# Replacements in a minibinder against a bacterial nucleotidyltransferase

The binder covers a surface of a Terrabacteria group nucleotidyltransferase where strands, loops and helices meet, and where phenylalanines lie among several lysines. All structures and binding changes here are computed, with none measured in the lab.

Target sequence: MQYQNEAIDFLNDIHKAGVRYLLIGRRSIIAYGGPVQTMDYDIYVDNGSENLDLLFKIAKKYSLIPNKSKAKIKKHFMFKLENDVAVDVFCPKFFSIGKGKKMSFAQLYDRRNVATGEKGFTVNLPAIDDLIALKKLGSRPKDLEDIQYLEGLKQIKGK

Starting binder, a helical protein of 87 residues: SERDETARDIMFFFRNMGQGNPDLLTEAERRVWEAVDGIRKSGGFNELDAEQREQGIVLFRSILEDLPDEDHPLRRLAALALEVLEQ

Computed backbone of the complex, before any changes:
């Protein structure tokens, strides 16, 4: 089994187990059919204690060890699940999207798209508009490229 | 070290989720953005001298008074930055 397949298997397992998560980052662009490449796995998760425990239970099967205790995670906004590869895990309760407006994990999760991703696995994705909003929080040139792809996809898909 | 890990997490979050356009932020949120961006431009937390570190401590304490919602991710970022500076 290749190391990249382990991360895909991990994502499939957290999905099947009912972990509350969303695939984000460049991998989410690939899942929406985007012509980009990445070795990274980025997820946004509900930071509730039961959800984190379930996530860690599944991660342990893959020797993916959290780099922070659960108590410390509650004070932070991200952590990593690590072995030879890493999964970046974001867990803020909400994001500020400007003008005092907030976008919570629960709102994004409720609007999620469930799609077939790389190598046929099933994955939770933010809705296209929400993923655009998340990408607008970034300051990198590739975030602009990803936004342009998603805007184009929106017009073609109509939904 | 834990301090260094926290400093790296701050910069990683800032780049990815720190609001790429500060013009969309409220005044209190912008204070966080500007303070963290200033540290980034100085080369990071470890490149600050003692005077810069003390000025940063005073600044972040003032910012936390202006942004009281403890669940706000930019407030959390500021609080962690203060912890790093105070160590």
């Amino acid at each position: 089994m290749q190391y990249q397949n382990e991360a895909i298997d991990f994502l499939n397992d957290i999905h099947k187990a009912g972990v509350r998560y969303l695939l984000i980052g460049r991998r989410s662009i690939i899942a929406y059919g985007g012509p980009v490449q990445t070795m990274d796995y980025d997820i946004y998760v509900d930071n509730g204690s039961e959800n984190l425990d379930l996530l860690f239970k599944i991660a342990k099967k893959y020797s993916l060890i959290p780099n922070k205790s659960k108590a410390k995670i509650k004070k932070h906004f991200m952590f990593k699940l690590e072995n030879d590869v890493a999964v970046d895990v974001f867990c803020p309760k909400f994001f500020s999207i400007g003008k005092g407006k907030k976008m919570s994990f629960a709102q994004l999760y409720d609007r999620r798209n469930v799609a077939t991703g790389e190598k046929g696995f099933t994955v939770n994705l933010p809705a296209i508009d929400d993923l655009i909003a998340l990408k607008k929080l970034g300051s990198r040139p590739k975030d602009l490229e990803d936004i342009q792809y998603l805007e184009g996809l929106k017009q073609i898909k109509g939904k | 070290s834990e301090r260094d890990e926290t400093a790296r997490d701050i910069m990683f979050f800032f780049r990815n989720m720190g609001q790429g356009n500060p013009d969309l932020l409220t005044e209190a949120e912008r204070r966080v953005w500007e303070a963290v961006d200033g540290i980034r431009k100085s080369g990071g937390f470890n490149e600050l001298d003692a005077e810069q570190r003390e000025q940063g401590i005073v600044l972040f304490r003032s910012i936390l008074e202006d942004l009281p919602d403890e669940d706000h991710p930019l407030r959390r970022l500021a609080a962690l930055a203060l912890e790093v500076l105070e160590q």

Each round makes replacements in the binder and compares the result with the baseline, the best design so far. Residues belong to the binder unless assigned to the target.

## Round 1: Gln19 to Thr and Pro73 to Glu

Modeling suggests that, with Gln19 to Thr and Pro73 to Glu, the binder loses much of its affinity. Loop residue Gln19 makes a backbone hydrogen bond with target Leu137, and Pro73 in helix 4 rests against target Pro92 and Phe94. The variant has no reliable placement to inspect, though a carboxylate seems poorly suited to those nonpolar rings. The starting design remains the baseline.

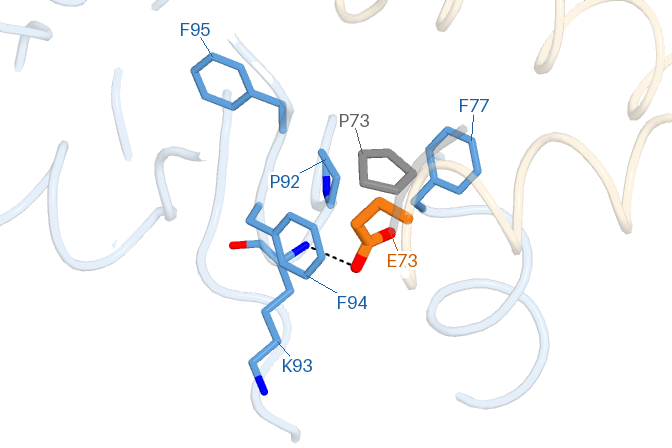
Pro73 to Glu near target Pro92 and Phe94, with the old side chain gray, the new one orange and target residues blue. Dashes in these pictures mark polar contacts in a single prediction; the text follows the consensus of the predictions, so the two can differ.

## Round 2: Asp9 to Val and His72 to Met

Changing Asp9 to Val and His72 to Met pushes predicted binding sharply downward. Asp9 in helix 1 forms a salt bridge with target Lys68 and touches target Met78, while loop residue His72 lies against target Phe94. Valine cannot make that bridge, a possible cause, but the variant's position on the target is uncertain. Neither replacement is kept.

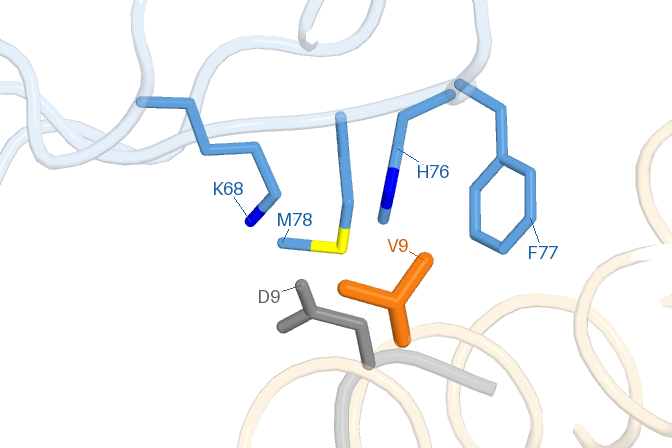
Asp9 to Val, laid onto the baseline pose near target Lys68 and Met78.

## Round 3: Asp9 to Ile and Gln19 to Asp

The computed effect of Asp9 to Ile and Gln19 to Asp is strongly detrimental. Again no dependable complex emerges. Like valine, isoleucine offers target Lys68 no charge, and both are branched residues with modest helix propensity. The shared result hints that Asp9 matters, although each test includes a second replacement. The baseline stands.

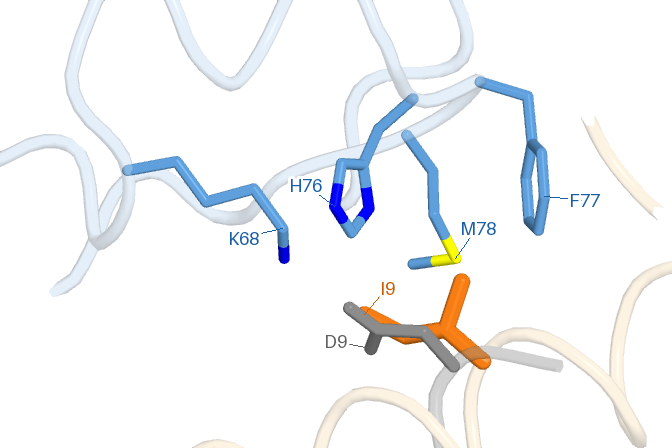
Asp9 to Ile, superposed on the baseline pose beside target Lys68, His76 and Met78.

## Round 4: Asn16 to Ser and Gln19 to Met

Modeling suggests that, with Asn16 to Ser and Gln19 to Met, the binder gains affinity. Position 16 in helix 1 gives up its hydrogen bond to target Arg140 and only grazes target Leu137, Gly138 and Arg140. Met19 likewise brushes target Leu137 without the earlier backbone bond. Elsewhere, Arg76 trades contact with target Phe77 for a bond to the backbone of target His76. These contacts do not readily explain the gain. The variant becomes the baseline.

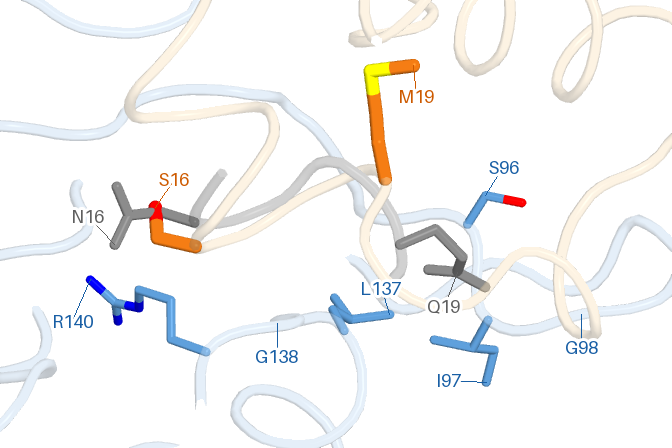
Asn16 to Ser and Gln19 to Met near target Leu137, Gly138 and Arg140.

## Round 5: Phe13 to Ala and Glu29 to Lys

Phe13 to Ala with Glu29 to Lys drives expected binding far downward. Phe13 reaches from helix 1 into an aromatic cluster of target Phe77, Phe90 and Phe95, and Glu29 in helix 2 hydrogen-bonds to target Ser96. The variant cannot be placed with confidence. Alanine probably leaves a gap among the rings, and lysine adds positive charge near a lysine-rich surface. Both are discarded.

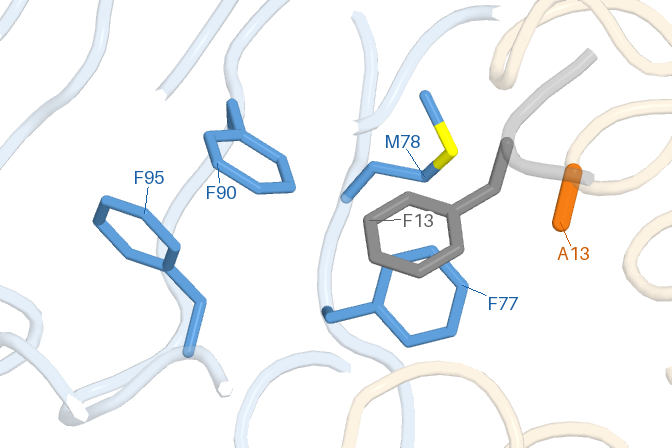
Phe13 to Ala among target Phe77, Phe90 and Phe95.

## Round 6: Phe13 to Ala and Leu77 to Asp

The predicted effect of Phe13 to Ala and Leu77 to Asp is severely detrimental, and no trustworthy pose results. In the baseline, Leu77 in helix 4 joins Phe13 against target Phe77. Shrinking one and charging the other likely strips that ring of its nonpolar cover. The baseline is unchanged.

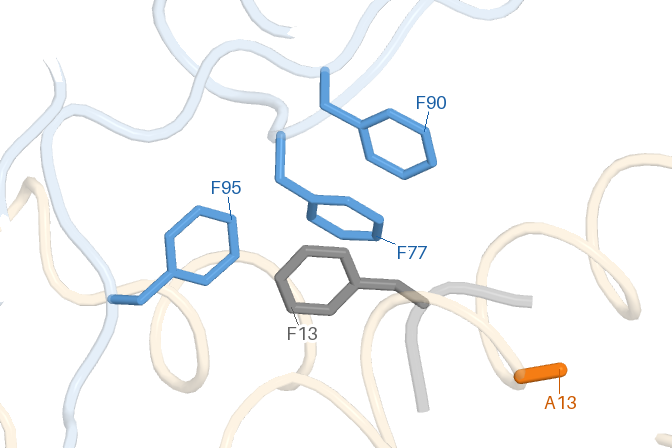
Phe13 to Ala, overlaid on the baseline pose with target Phe77, Phe90 and Phe95.

## Round 7: Leu24 to Phe and Asp69 to Ser

Modeling indicates that, with Leu24 to Phe and Asp69 to Ser, affinity falls steeply. The backbone bond from loop position 24 moves from target Gly98 to Lys99. In another loop, Ser69 loses the salt bridge to target Lys102 and finds no lasting partner, while Asp71 no longer lies against target Lys93. Weaker pairing with these lysines may contribute. Neither replacement carries forward.

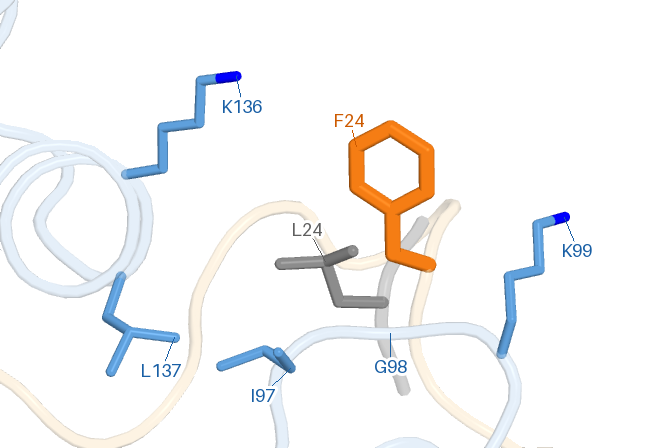
Leu24 to Phe beside target Gly98 and Lys99.

## Round 8: Met17 to Phe and Glu83 to Asp

Met17 to Phe with Glu83 to Asp pushes predicted binding upward. From helix 1, Met17 touches target Ile24, Phe90 and Phe95; Phe17 keeps both rings and exchanges target Ile24 for Leu137. Ser16 also gains a backbone bond with target Gly138, and Leu24 settles against target Lys99. A rigid ring plausibly fills this hydrophobic site better. Position 83 in helix 4 has no stable target contact either way, but an indirect contribution remains possible. Both enter the baseline.

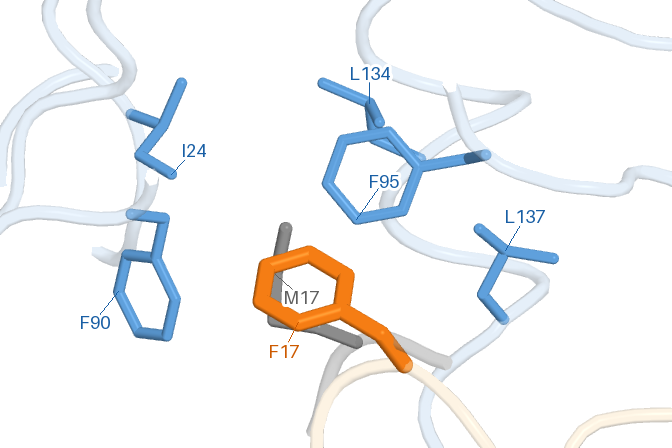
Met17 to Phe among target Ile24, Phe90, Phe95 and Leu137.

## Round 9: Arg76 to Gln and Leu77 to Ile

The modeled effect of Arg76 to Gln and Leu77 to Ile is detrimental. Arg76 in helix 4 hydrogen-bonds to the backbone of target Lys74 and His76, whereas the shorter Gln76 simply leans on target Phe77. Ile77 preserves contact with that ring, but Leu80 loses it, and Phe13 parts from target Phe90. Arginine's reach and hydrogen-bond donors may help seat the helix. The baseline stays.

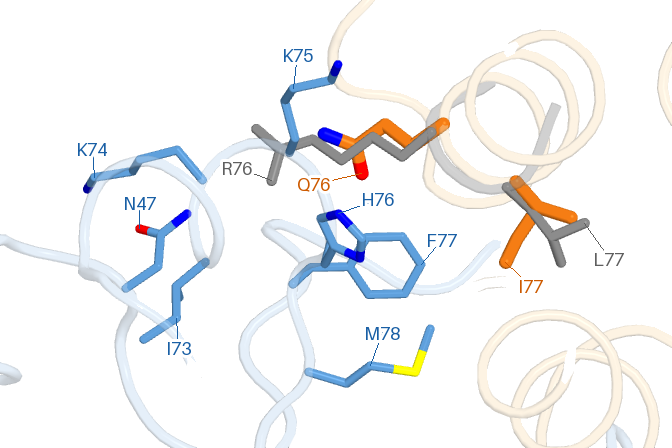
Arg76 to Gln and Leu77 to Ile near target Lys74, His76 and Phe77.

## Round 10: Thr6 to Ser and Leu80 to Tyr

Modeling suggests that, with Thr6 to Ser and Leu80 to Tyr, the binder loses considerable affinity. Ser6 in helix 1 drops a faint contact with target His76. In helix 4, Leu80 covers target His76 and Phe77; Tyr80 instead meets target His76 and Met78 and hydrogen-bonds to target Lys68. Asp83 gains polar contacts, but Leu77 leaves target Phe77 and Arg76 loses a backbone partner. The new bonds apparently cannot offset the disturbed fit, and the variant is dropped.

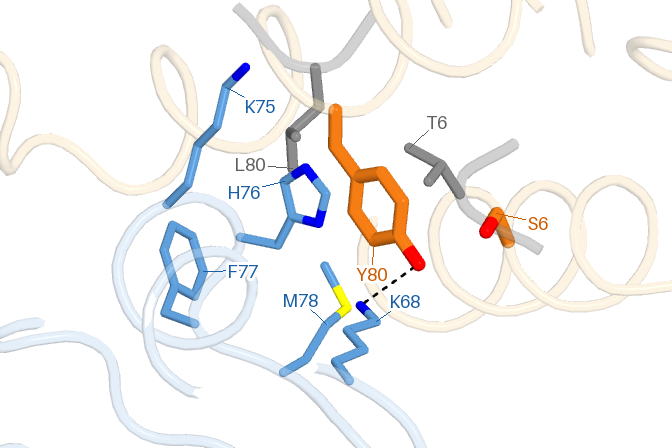
Thr6 to Ser and Leu80 to Tyr around target Lys68, His76, Phe77 and Met78.

## Round 11: Phe13 to Tyr and Asp71 to Lys

Phe13 to Tyr with Asp71 to Lys sends computed binding sharply downward. Tyr13 keeps the same aromatic neighbors, though burying its hydroxyl could be costly. Loop residue Asp71 forms a salt bridge with target Lys93, whereas Lys71 only skims target Phe94. The bridge from Asp69 to target Lys102 also disappears, making the charge reversal a reasonable suspect. Neither replacement is retained.

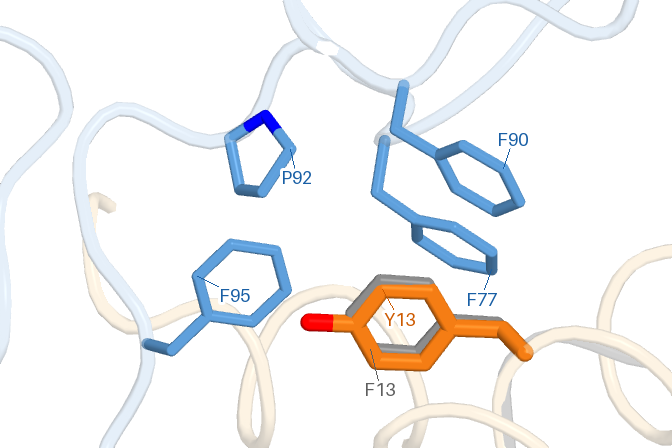
Phe13 to Tyr within target Phe77, Phe90 and Phe95.

## Round 12: Phe17 to Met and Arg76 to Gln

The expected effect of Phe17 to Met and Arg76 to Gln is strongly detrimental. Met17 returns to target Ile24 and loses target Leu137, and the backbone bonds of Ser16 and Leu24 vanish. Gln76 makes only glancing contact with the target stretch that arginine hydrogen-bonds to. The decline exceeds that of round 9, which also has Gln76, consistent with a role for Phe17. The baseline holds.

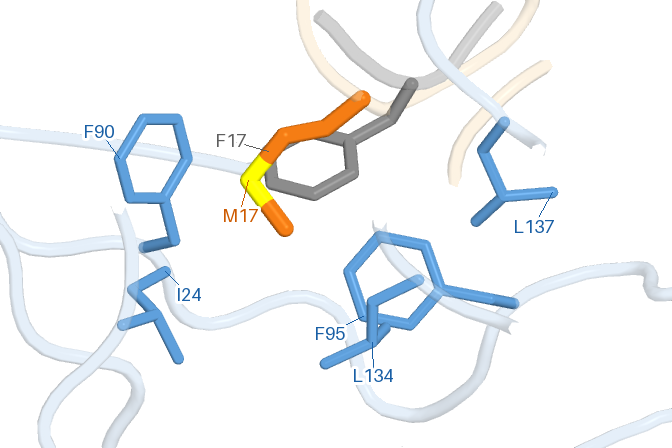
Phe17 to Met near target Ile24, Phe90, Phe95 and Leu137.

## Round 13: Leu24 to Glu and Leu77 to Lys

Modeling suggests that, with Leu24 to Glu and Leu77 to Lys, much of the affinity is lost. Leu24 lies along target Lys99 and shares a backbone bond with it, while Leu77 covers target Phe77. The variant has no reliable pose to explain the result, but charged side chains may spoil these nonpolar contacts or the binder's own fold. Both leucines stay.

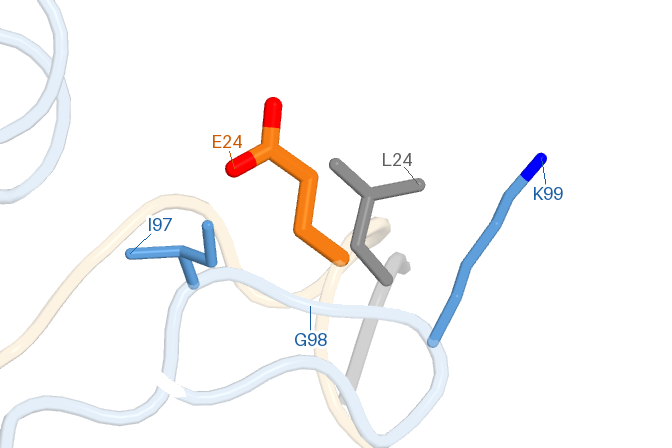
Leu24 to Glu, laid onto the baseline pose by target Gly98 and Lys99.

## Round 14: Phe17 to Tyr and Leu24 to Phe

Phe17 to Tyr with Leu24 to Phe pushes predicted binding downward. Tyr17 retains the contacts of phenylalanine and adds target Ile24. Phe24 keeps its hold on target Lys99 and adds target Gly98, while Arg15 slips off target Arg140. The contacts offer no clear explanation, though a hydroxyl in the hydrophobic site may carry a desolvation cost. The pair is set aside.

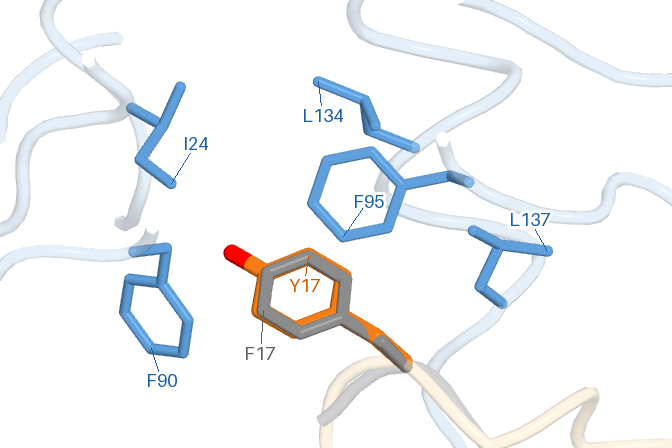
Phe17 to Tyr among target Ile24, Phe90, Phe95 and Leu137.

## Round 15: Ser16 to Gln and Arg76 to Trp

The computed effect of Ser16 to Gln and Arg76 to Trp is heavily detrimental. Gln16 keeps the backbone bond with target Gly138 and adds a hydrogen bond to target Arg140, but Arg15 loses a bond to target Ser139. Trp76 lies against target His76, Phe77 and Pro92 without arginine's bonds to the target backbone. As with Gln76, nonpolar contact seems a poor substitute for them. The baseline is kept.

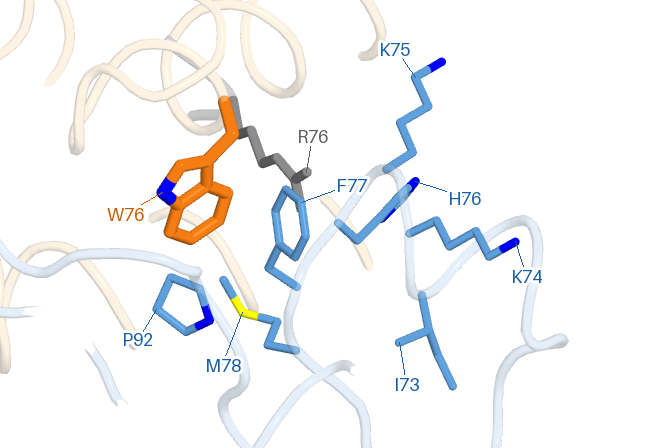
Arg76 to Trp beside target Lys74, His76, Phe77 and Pro92.

## Round 16: Glu2 to Tyr and Asp69 to Ile

Modeling indicates that, with Glu2 to Tyr and Asp69 to Ile, the binder suffers a large loss of affinity. At the start of helix 1, Tyr2 touches target Lys72 but cannot reproduce glutamate's salt bridge. Ile69 loses the bridge to target Lys102, and Phe13 separates from target Phe90. Removing acids at distant ends of the interface may loosen the whole fit. Neither replacement is adopted.

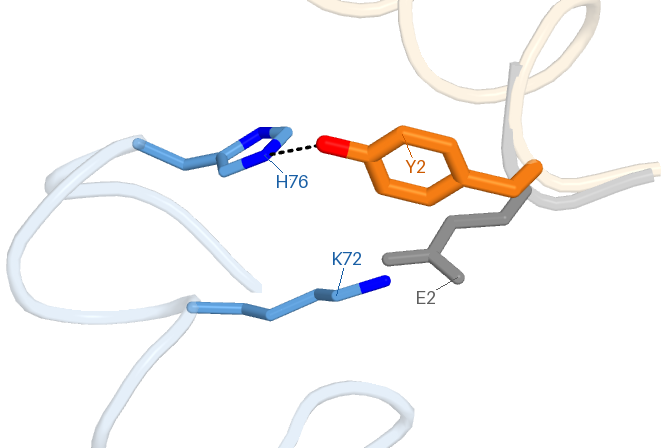
Glu2 to Tyr near target Lys72 and His76.

## Round 17: Phe17 to Met and Leu80 to Arg

Phe17 to Met with Leu80 to Arg moves expected binding far downward. Met17 again lacks contact with target Leu137. Arg80 leaves target Phe77 and brings its positive charge close to target Lys68. The binder sits differently, with Phe13 detached from target Phe90 and Phe95. Repulsion and a poorer hydrophobic fit could both contribute. The baseline remains in place.

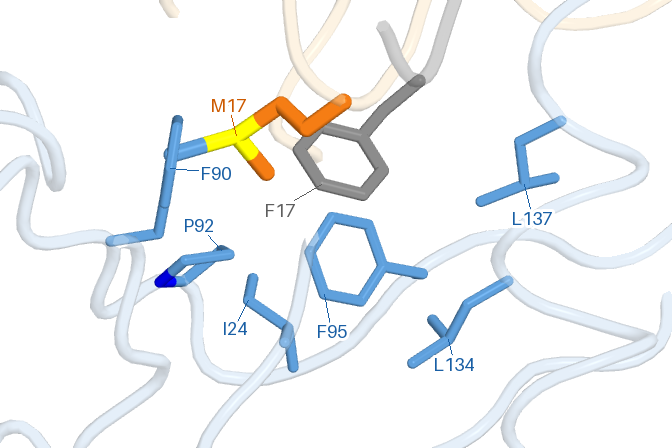
Phe17 to Met with target Phe90, Phe95 and Leu137.

## Round 18: Arg15 to Glu and Met19 to Ser

The predicted effect of Arg15 to Glu and Met19 to Ser is favorable. Glu15 in helix 1 keeps the backbone-to-backbone bond with target Ser139, while giving up another bond to it and the contact with target Arg140. Where Met19 only brushes target Leu137, Ser19 makes a backbone bond with it and hydrogen-bonds to both the backbone and side chain of target Ser139. This network and the removal of a like charge beside target Arg140 may both help. The variant becomes the baseline.

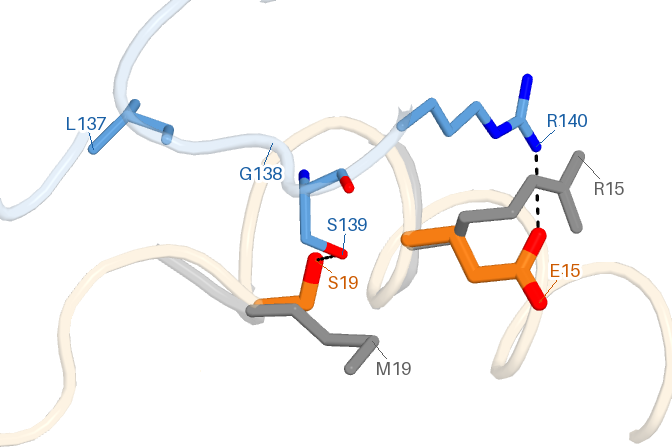
Arg15 to Glu and Met19 to Ser along target Leu137, Gly138, Ser139 and Arg140.

## The resulting design

The round 18 design is the best overall, with a confidently modeled interface and far better predicted binding than the start. It carries Arg15 to Glu, Asn16 to Ser, Met17 to Phe, Gln19 to Ser and Glu83 to Asp.

Final sequence: SERDETARDIMFFFESFGSGNPDLLTEAERRVWEAVDGIRKSGGFNELDAEQREQGIVLFRSILEDLPDEDHPLRRLAALALDVLEQ

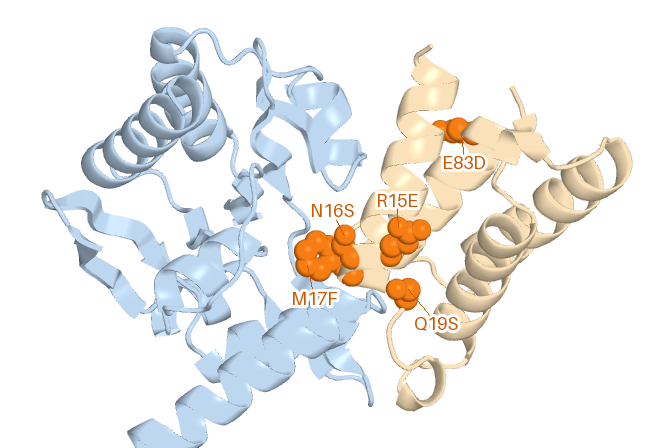
The final complex, with the target pale blue, the binder pale orange and side chains that differ from the start as orange spheres.

## What the predictions favor

Because every round pairs replacements, the preferences of single positions are inferences. The predictions favor a hydrophobic center, with Phe13 against target Phe77, Phe90 and Phe95, Phe17 reaching toward target Leu137, and Leu77 and Leu80 covering target Phe77. Phe12 and Pro73 extend this nonpolar face, and Leu24 lies along target Lys99.

Around the center, they favor acids facing the target's lysines: Glu2 with Lys72, Asp9 with Lys68, Asp69 with Lys102 and Asp71 with Lys93. Arg76 supplies a long hydrogen-bond donor for the target backbone at Lys74 and His76. Along target Leu137 to Ser139, the favored arrangement relies largely on backbone bonds, with Glu15 and small serines at 16 and 19. Size alone may not suffice, since variants containing Thr19 or Asp19 fare poorly in the models.

The predictions argue against shrinking the central phenylalanines or adding hydroxyls to them, putting charge into the hydrophobic face, removing the paired acids or Arg76, and placing positive residues near the target's lysines. Extra contacts from bulkier side chains do not by themselves signal better predicted binding.